Student: The site on this target, trafficking protein particle complex subunit 2-like protein from Mesorhabditis, mixes oily side chains with acidic ones along a helix. How does a small binder cover the first without stranding the charges of the second?

The target is MINPGNGALCISIVGKENARLWSGLSDDASRVVCEVELFAHVSLDIVDERATKATENYLGQVYSDHLYKCFAYVSSTGVKFVLVTDSKSQGLRDSEMRAIFKKLHHAYCNAISNPFYVVGQPIKSKHLTEAAKQIFAQ

The starting design, an 88-residue minibinder, is SGLARRVLREMIAFLRRRPKATSRQQRRIALAMIDIVRWHALQRGEDPEEVDEELAEAREKIEAILEETRGAPFEELMRRLEELERRA

The two are predicted to dock like this:
């Protein structure tokens, strides 16, 4: 198999001032962890710009180079979700990408509904971890 | 121990693939790499105070190099960062 799965490498959830709230990586990204997370981070400037003009939460592909593509979704509360994929894989259709972000947003909402969770703090959530695992396995 | 070296190694590799990055972009890459390395160190259970102390020193040195090489050829920035990595 030349291109296992959907090419998803990294999921990142960031809050105000790009505070990192949660991060997950596919096994395929094990040798490029810092590279793909850094790619996700540099994409956030474009996410911020696109979010000011967006008519919906899903922003689509916001940044790419010859190795990676970054897709983004911004919640009504300003939480940013980004997914980094391999540029070479025949990636996900638009409907599949939207479903991924809906799944991630739902898991995020579940994680922060804990009355002891403090907004802006790192998230520890089995639901988020499992959701990301399912996404990377697709 | 080793966090500063990890920041520099990964940052240098990322920057070498982006020789046309602006000074603003270079600084963002450096700060983001520090944050990424910090995040993973804390996830491994390393002591936050020790992590922050080591990374603060690295940040200061990296920012100084970025400022001193503003407008210089890309390879001058790389040589300075690689020298700092060897010392870390």
């Amino acid at each position: 198999m030349i291109n296992p799965g959907n090419g998803a490498l990294c999921i990142s959830i960031v809050g105000k001032e790009n505070a990192r709230l949660w991060s997950g990586l596919s096994d395929d990204a094990s040798r490029v962890v810092c590279e793909v997370e850094l790619f996700a981070h540099v994409s956030l400037d474009i996410v911020d710009e696109r979010a000011t003009k967006a008519t919906e939460n899903y922003l689509g592909q916001v940044y790419s180079d010859h190795l990676y593509k970054c897709f983004a979704y911004v919640s009504s509360t300003g939480v940013k979700f980004v997914l980094v994929t391999d540029s070479k894989s025949q990636g996900l259709r638009d409907s599949e990408m939207r479903a991924i972000f809906k799944k991630l947003h739902h898991a995020y909402c579940n994680a922060i509904s804990n009355p002891f969770y403090v907004v802006g703090q790192p998230i520890k959530s089995k639901h988020l971890t499992e959701a990301a695992k399912q996404i990377f396995a697709q | 121990s080793g966090l500063a070296r990890r920041v520099l190694r990964e940052m240098i590799a990322f920057l070498r693939r982006r020789p046309k990055a602006t000074s603003r972009q270079q600084r963002r890459i450096a700060l983001a790499m520090i944050d990424i390395v910090r995040w993973h160190a804390l996830q491994r259970g390393e002591d936050p105070e020790e992590v922050d102390e080591e990374l603060a020193e690295a940040r200061e040195k990296i920012e100084a190099i970025l400022e001193e090489t503003r407008g210089a050829p890309f390879e001058e920035l790389m040589r300075r960062l690689e020298e700092l990595e060897r010392r870390a």

Tutor: Its first two helices do the work. Binder F14, I29, M33 and I36 gather around target L38, while binder R17, R18 and R28 form salt bridges with target E35, D65 and D45, respectively. All structures and outcomes here come from a prediction model, not from measurement. Each variant is built on the best design so far, the reference, and compared with it.

Student: What happens with E10D/M33I? Both original residues touch target C34, and M33 also meets L38.

Tutor: The modelled interface deteriorates sharply, and no reliable pose emerges. Aspartate is shorter and isoleucine branches close to the backbone, so either might spoil the fit around C34.

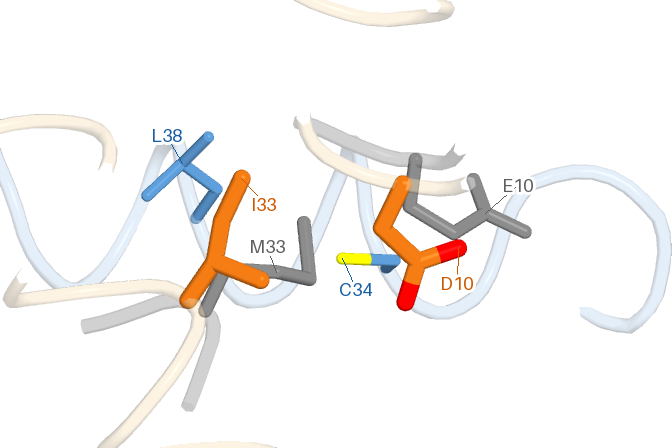
E10D/M33I near target C34 and L38, with old side chains gray, new ones orange and target residues blue. Only one of the repeated predictions is pictured each time, with dashes for its possible hydrogen bonds; the text goes by what most predictions agree on, which may be fewer bonds.

Student: And R17E/I36L? R17 pairs with target E35 and rests on L67, while I36 lies against E37 and L38.

Tutor: That is a poorer predicted binder. L36 keeps those contacts and adds target R20, but E17 only grazes H66. Putting a negative charge beside target E35 is the likelier cost.

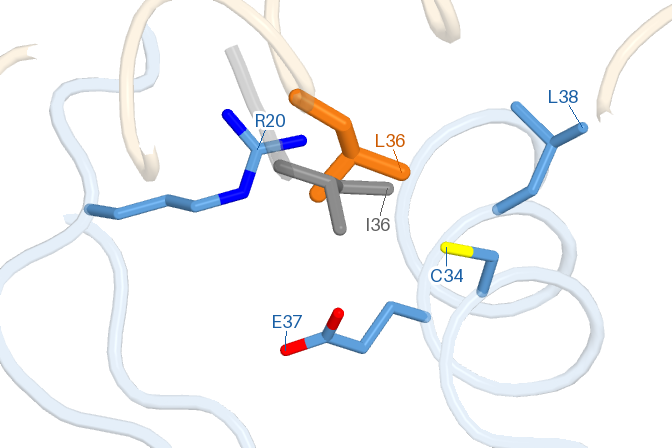
I36L with target R20, C34, E37 and L38.

Student: E10T/R18F replaces the residues touching target C34 and pairing with D65.

Tutor: Here the modelled interface deteriorates badly. T10 still meets C34, whereas F18 merely brushes target Y63 and D65. A ring cannot replace the salt bridge, which may contribute to the drop.

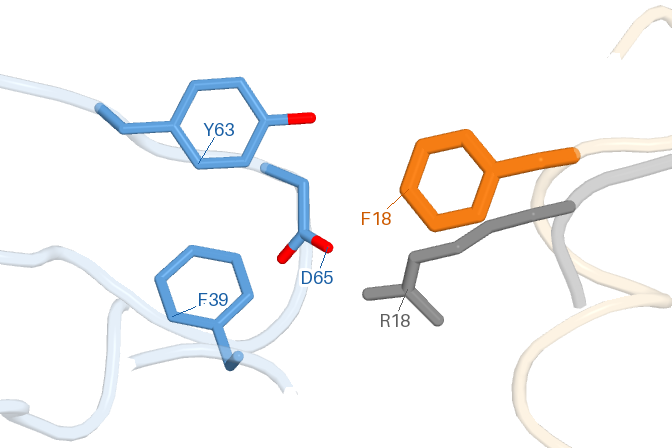
R18F with target F39, Y63 and D65.

Student: What about A32Y/H40Y? A32 sits against target H41, and H40 touches V33 and hydrogen-bonds to E37.

Tutor: It is a poorer predicted binder. Both tyrosines hydrogen-bond to target E37, Y32 also bonds to R20, and Y40 reaches L25. Yet binder F14, R17 and R18 lose their contacts with target F39, L67 and D65. The added bulk may shift the binder, trading one region for another.

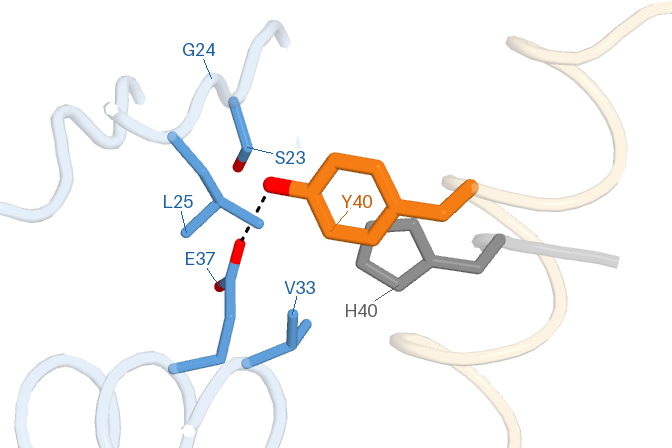
H40Y with target L25, V33 and E37.

Student: In E10S/I29W, the outgoing residues touch target C34 and L38, respectively.

Tutor: The modelled interface holds about level, so the starting design remains the reference. W29 spans target L38 and V42, and binder R6 settles on C34 as S10 recedes. Binder D35 loses its salt bridge to target R20, so gains and losses may cancel.

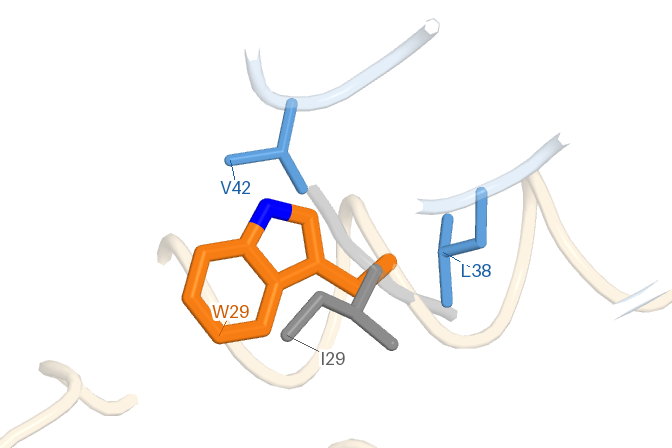
I29W with target L38 and V42.

Student: How does R28Y/I36L fare? R28 pairs with target D45, and I36 contacts E37 and L38.

Tutor: It is a much poorer predicted binder, with no dependable pose. Tyrosine removes the charge facing D45, a plausible cause, but leucine at 36 has now appeared in two setbacks and may share the blame.

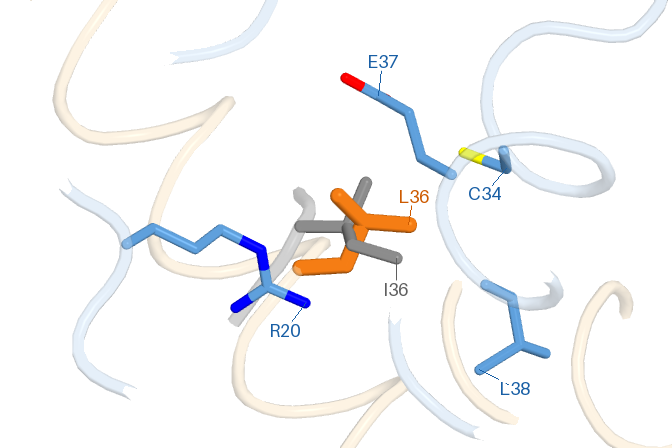
I36L beside target R20, C34, E37 and L38.

Student: A13K/D47S changes two residues with no steady hold on the target.

Tutor: The modelled interface improves, and this becomes the reference. Neither new residue makes a lasting contact, so contacts don't explain the gain. Both edits make the binder more positive, which might suit an acidic site.

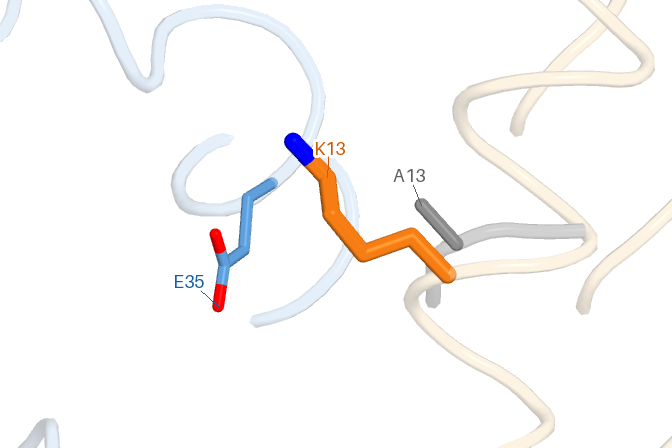
A13K with target E35.

Student: Then I29V/A32V, where I29 rests on target L38 and A32 on H41?

Tutor: The modelled interface deteriorates severely, leaving no credible pose. Valine favors helices less than alanine does and might crowd H41 at position 32, although the shortening at 29 could matter too.

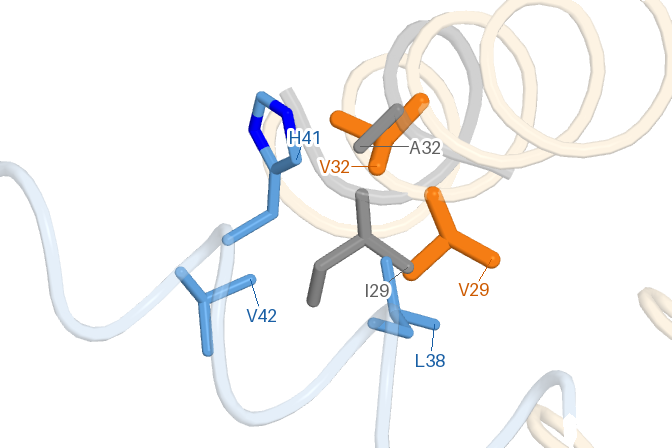
I29V/A32V with target L38, H41 and V42.

Student: What of F14Y/I36V? In this reference, F14 touches target L38, F39 and V42, and I36 touches C34, E37 and L38.

Tutor: The result is a far poorer predicted binder. Y14 keeps only L38, while V36 keeps C34 and E37 but loses L38. Thinner packing at both positions together may be responsible.

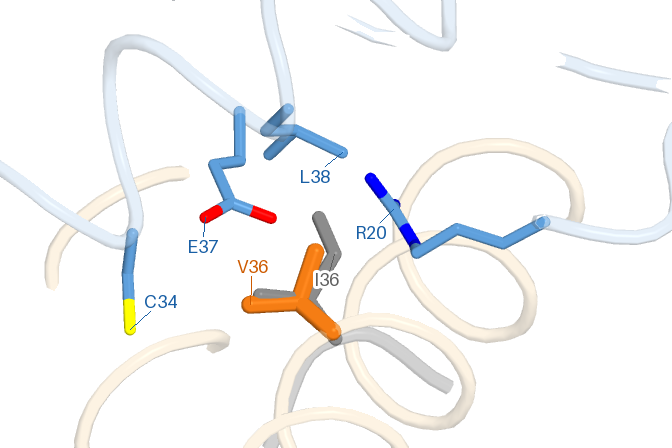
I36V with target R20, C34, E37 and L38.

Student: F14Y/E53R replaces that same phenylalanine, along with a third-helix residue that has no regular target contact.

Tutor: This is a better predicted binder and the new reference. Y14 again touches only L38, R53 stays clear of the target, and binder R18 even loses its salt bridge to D65. The contacts offer no explanation, though the added positive charge may help. Tyrosine at 14 is evidently tolerable in this combination.

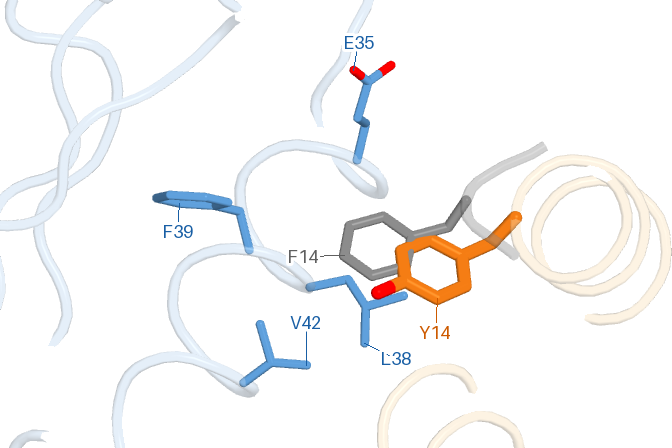
F14Y with target E35, L38, F39 and V42.

Student: And E10F/I29M/M33Y/W39L? E10 and M33 touch target C34, I29 touches L38, and W39 covers R20 through S23 and P122.

Tutor: The modelled interface deteriorates drastically, with no trustworthy pose. Two new rings may crowd C34, and leucine lacks tryptophan's broad face, but four simultaneous edits leave the cause open.

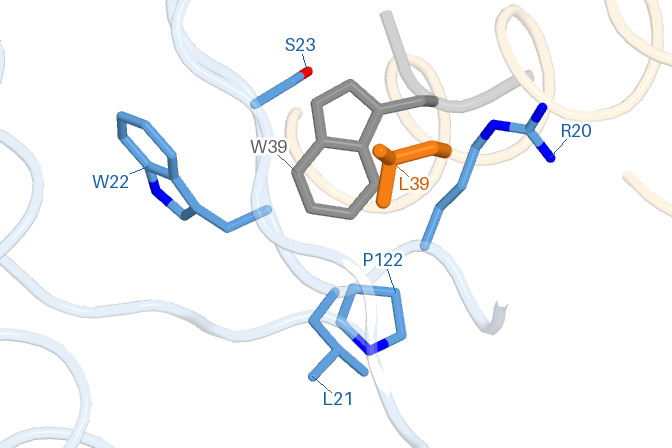
W39L with target R20, L21, W22, S23 and P122.

Student: R17K/R28K keeps both charges. R17 now just skims target E35 and L67, and R28 pairs with D45.

Tutor: It is a poorer predicted binder. K17 forms a salt bridge with E35 and K28 with D45, but binder I29 comes off target L38. That lost packing may matter more than the lysines themselves.

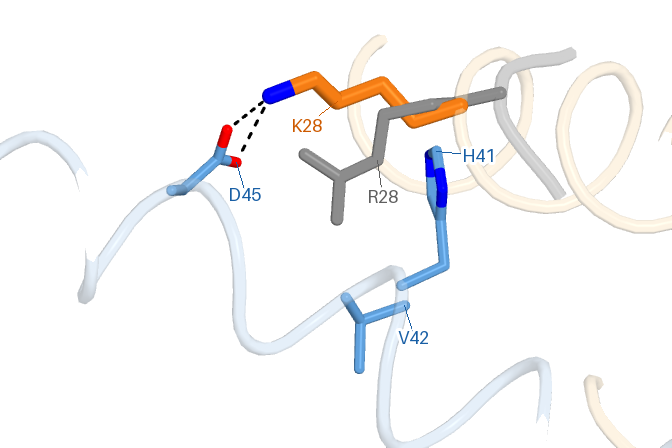
R28K with target H41, V42 and D45.

Student: What about R28K/I29M/A32G/I36V? R28 pairs with target D45, I29 meets L38, A32 meets H41, and I36 lies on C34, E37 and L38.

Tutor: The modelled interface improves, and all four edits enter the reference. K28 keeps D45 and adds V42, M29 and G32 touch only lightly, and V36 holds all three neighbors, this time including L38. Binder Y14, R17 and R18 gain contacts with target E35, L67 and D65, though W39 covers less and D35 loses its bridge to R20. Smaller side chains at 32 and 36 may let the helices settle differently, but no single edit can take the credit.

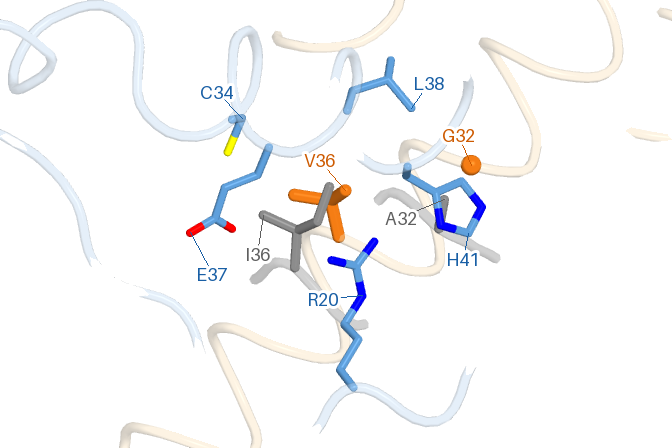
A32G/I36V with target C34, E37, L38 and H41.

Student: Consider R18S/G32H. R18 now bridges target E35 and D65, and G32 lies lightly against L38 and H41.

Tutor: That gives a much poorer predicted binder with no settled pose. Serine gives up both salt bridges, while histidine puts a ring where space seems limited. Either could be enough.

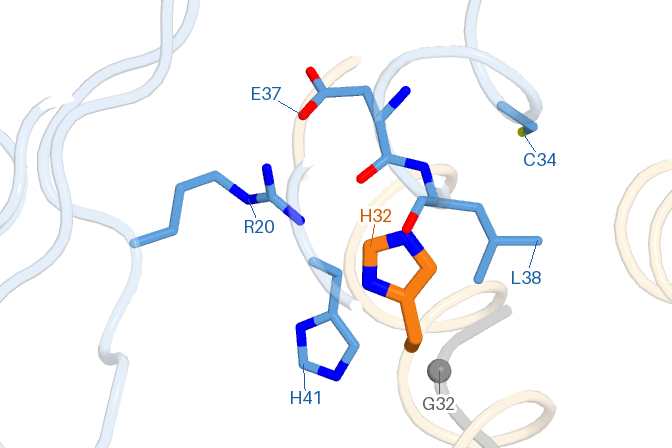
G32H with target E37, L38 and H41.

Student: R18P/K28Y replaces that same arginine and the lysine that meets target V42 and pairs with D45.

Tutor: The modelled interface deteriorates markedly. P18 only skims target H66, and Y28 touches V42 and D45 without a salt bridge. Binder R17 picks up D65, but that apparently cannot make up for two lost positive charges.

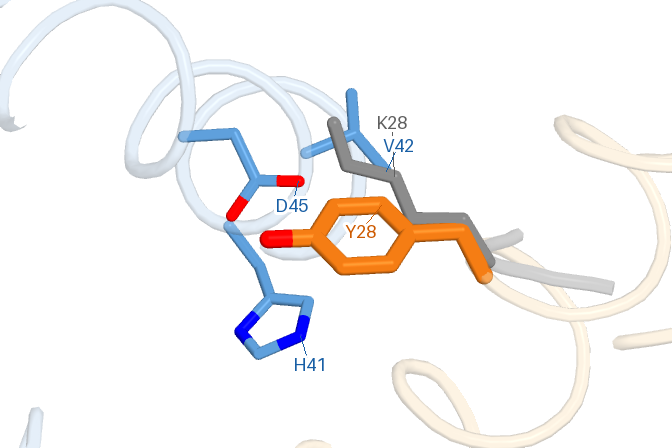
K28Y with target H41, V42 and D45.

Student: And M29R/V36E? M29 brushes target L38 and V42, and V36 sits on C34, E37 and L38.

Tutor: It is a far poorer predicted binder, and its pose is unresolved. Both edits bring charge to the oily patch around L38, and E36 would also face the like-charged target E37, probably an expensive arrangement.

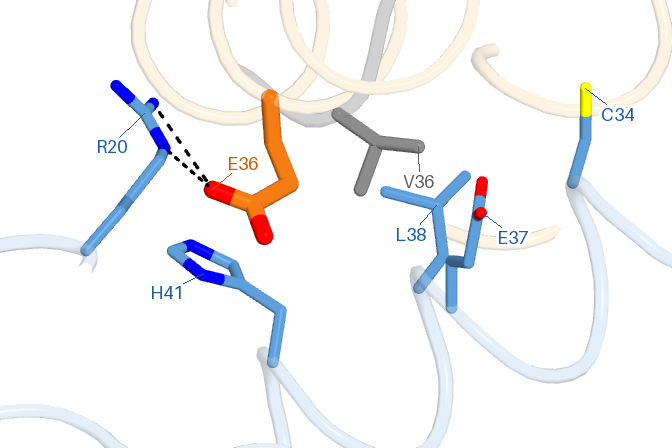
V36E with target C34, E37 and L38.

Student: How about R6E/R18H/M29I/V36M? R6 grazes target C34, R18 bridges E35 and D65, M29 brushes L38 and V42, and V36 contacts C34, E37 and L38.

Tutor: The modelled interface deteriorates steeply. E6 and H18 have no stable contacts, and while I29 rests on L38, M36 loses it. Binder R17 and K28 also slip off target L67 and V42. Reduced positive charge and an altered fit at 36 are both plausible causes.

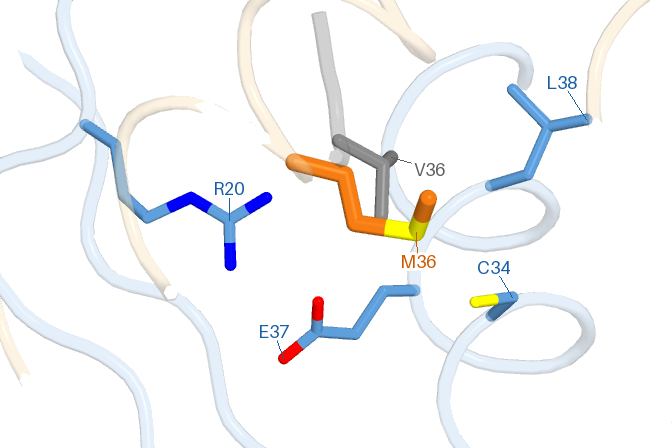
V36M with target R20, C34, E37 and L38.

Student: What does R17K/D35E do? R17 pairs with target E35, rests on L67 and makes a backbone hydrogen bond with H66. Binder D35 lightly touches target R20 and H41.

Tutor: It is a better predicted binder and becomes the reference. K17 preserves all three interactions, and binder E35 only grazes H41, so the contacts do not account for the gain. Glutamate favors helices more than aspartate does, which might help.

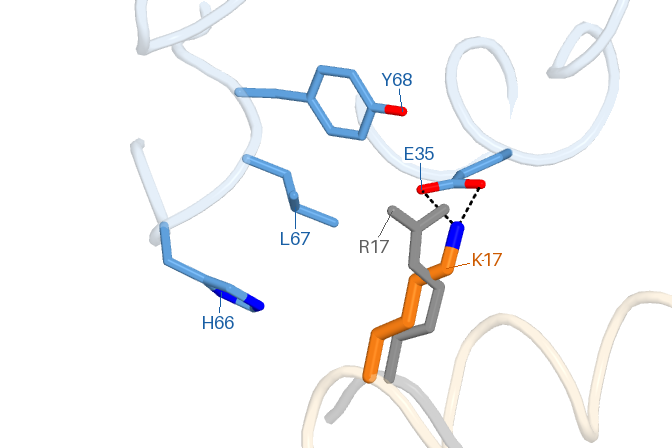
R17K with target E35, H66, L67 and Y68.

Student: Which design comes out best overall?

Tutor: That one, which carries A13K/F14Y/R17K/R28K/I29M/A32G/D35E/I36V/D47S/E53R. It is a far better predicted binder than the start, with a confidently modelled interface.

Its sequence is SGLARRVLREMIKYLRKRPKATSRQQRKMALGMIEVVRWHALQRGESPEEVDRELAEAREKIEAILEETRGAPFEELMRRLEELERRA

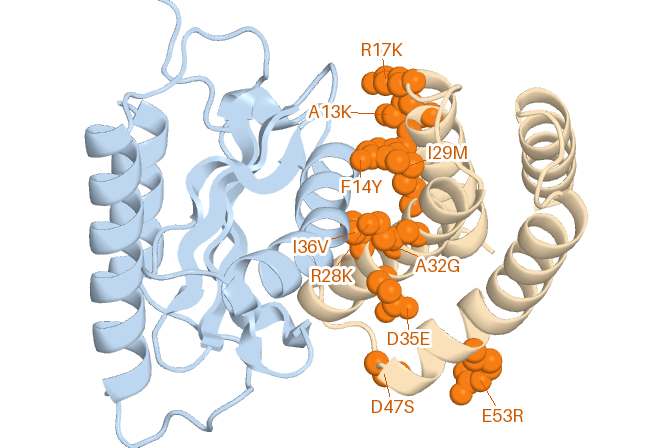
The whole final complex, with the target pale blue, the binder pale orange and side chains that differ from the start as orange spheres.

Student: So what does this target want from a binder?

Tutor: The predictions favor a nonpolar center flanked by positive charges. Binder Y14, M33 and V36 cover target L38, with M33, V36 and E10 meeting C34. Binder K17, R18 and K28 pair with target E35, D65 and D45. Lysine or arginine can serve at 17 and 28, depending on the surrounding edits, while every variant replacing R18 is a much poorer predicted binder. At the edge, binder W39 lays a broad ring on target R20 and S23, and H40 meets E37. Position 32 seems best kept tiny, and extra positive charge away from the contacts may help.

The predictions discourage removing the charges at 17, 18 and 28, adding bulk at 32, and placing charged residues at 29 and 36 beside L38. Since the edits always come in groups, these preferences are inferences: V36, K17 and K28 each appear in both poorer and better predicted binders, so a side chain has to be judged with its neighbors.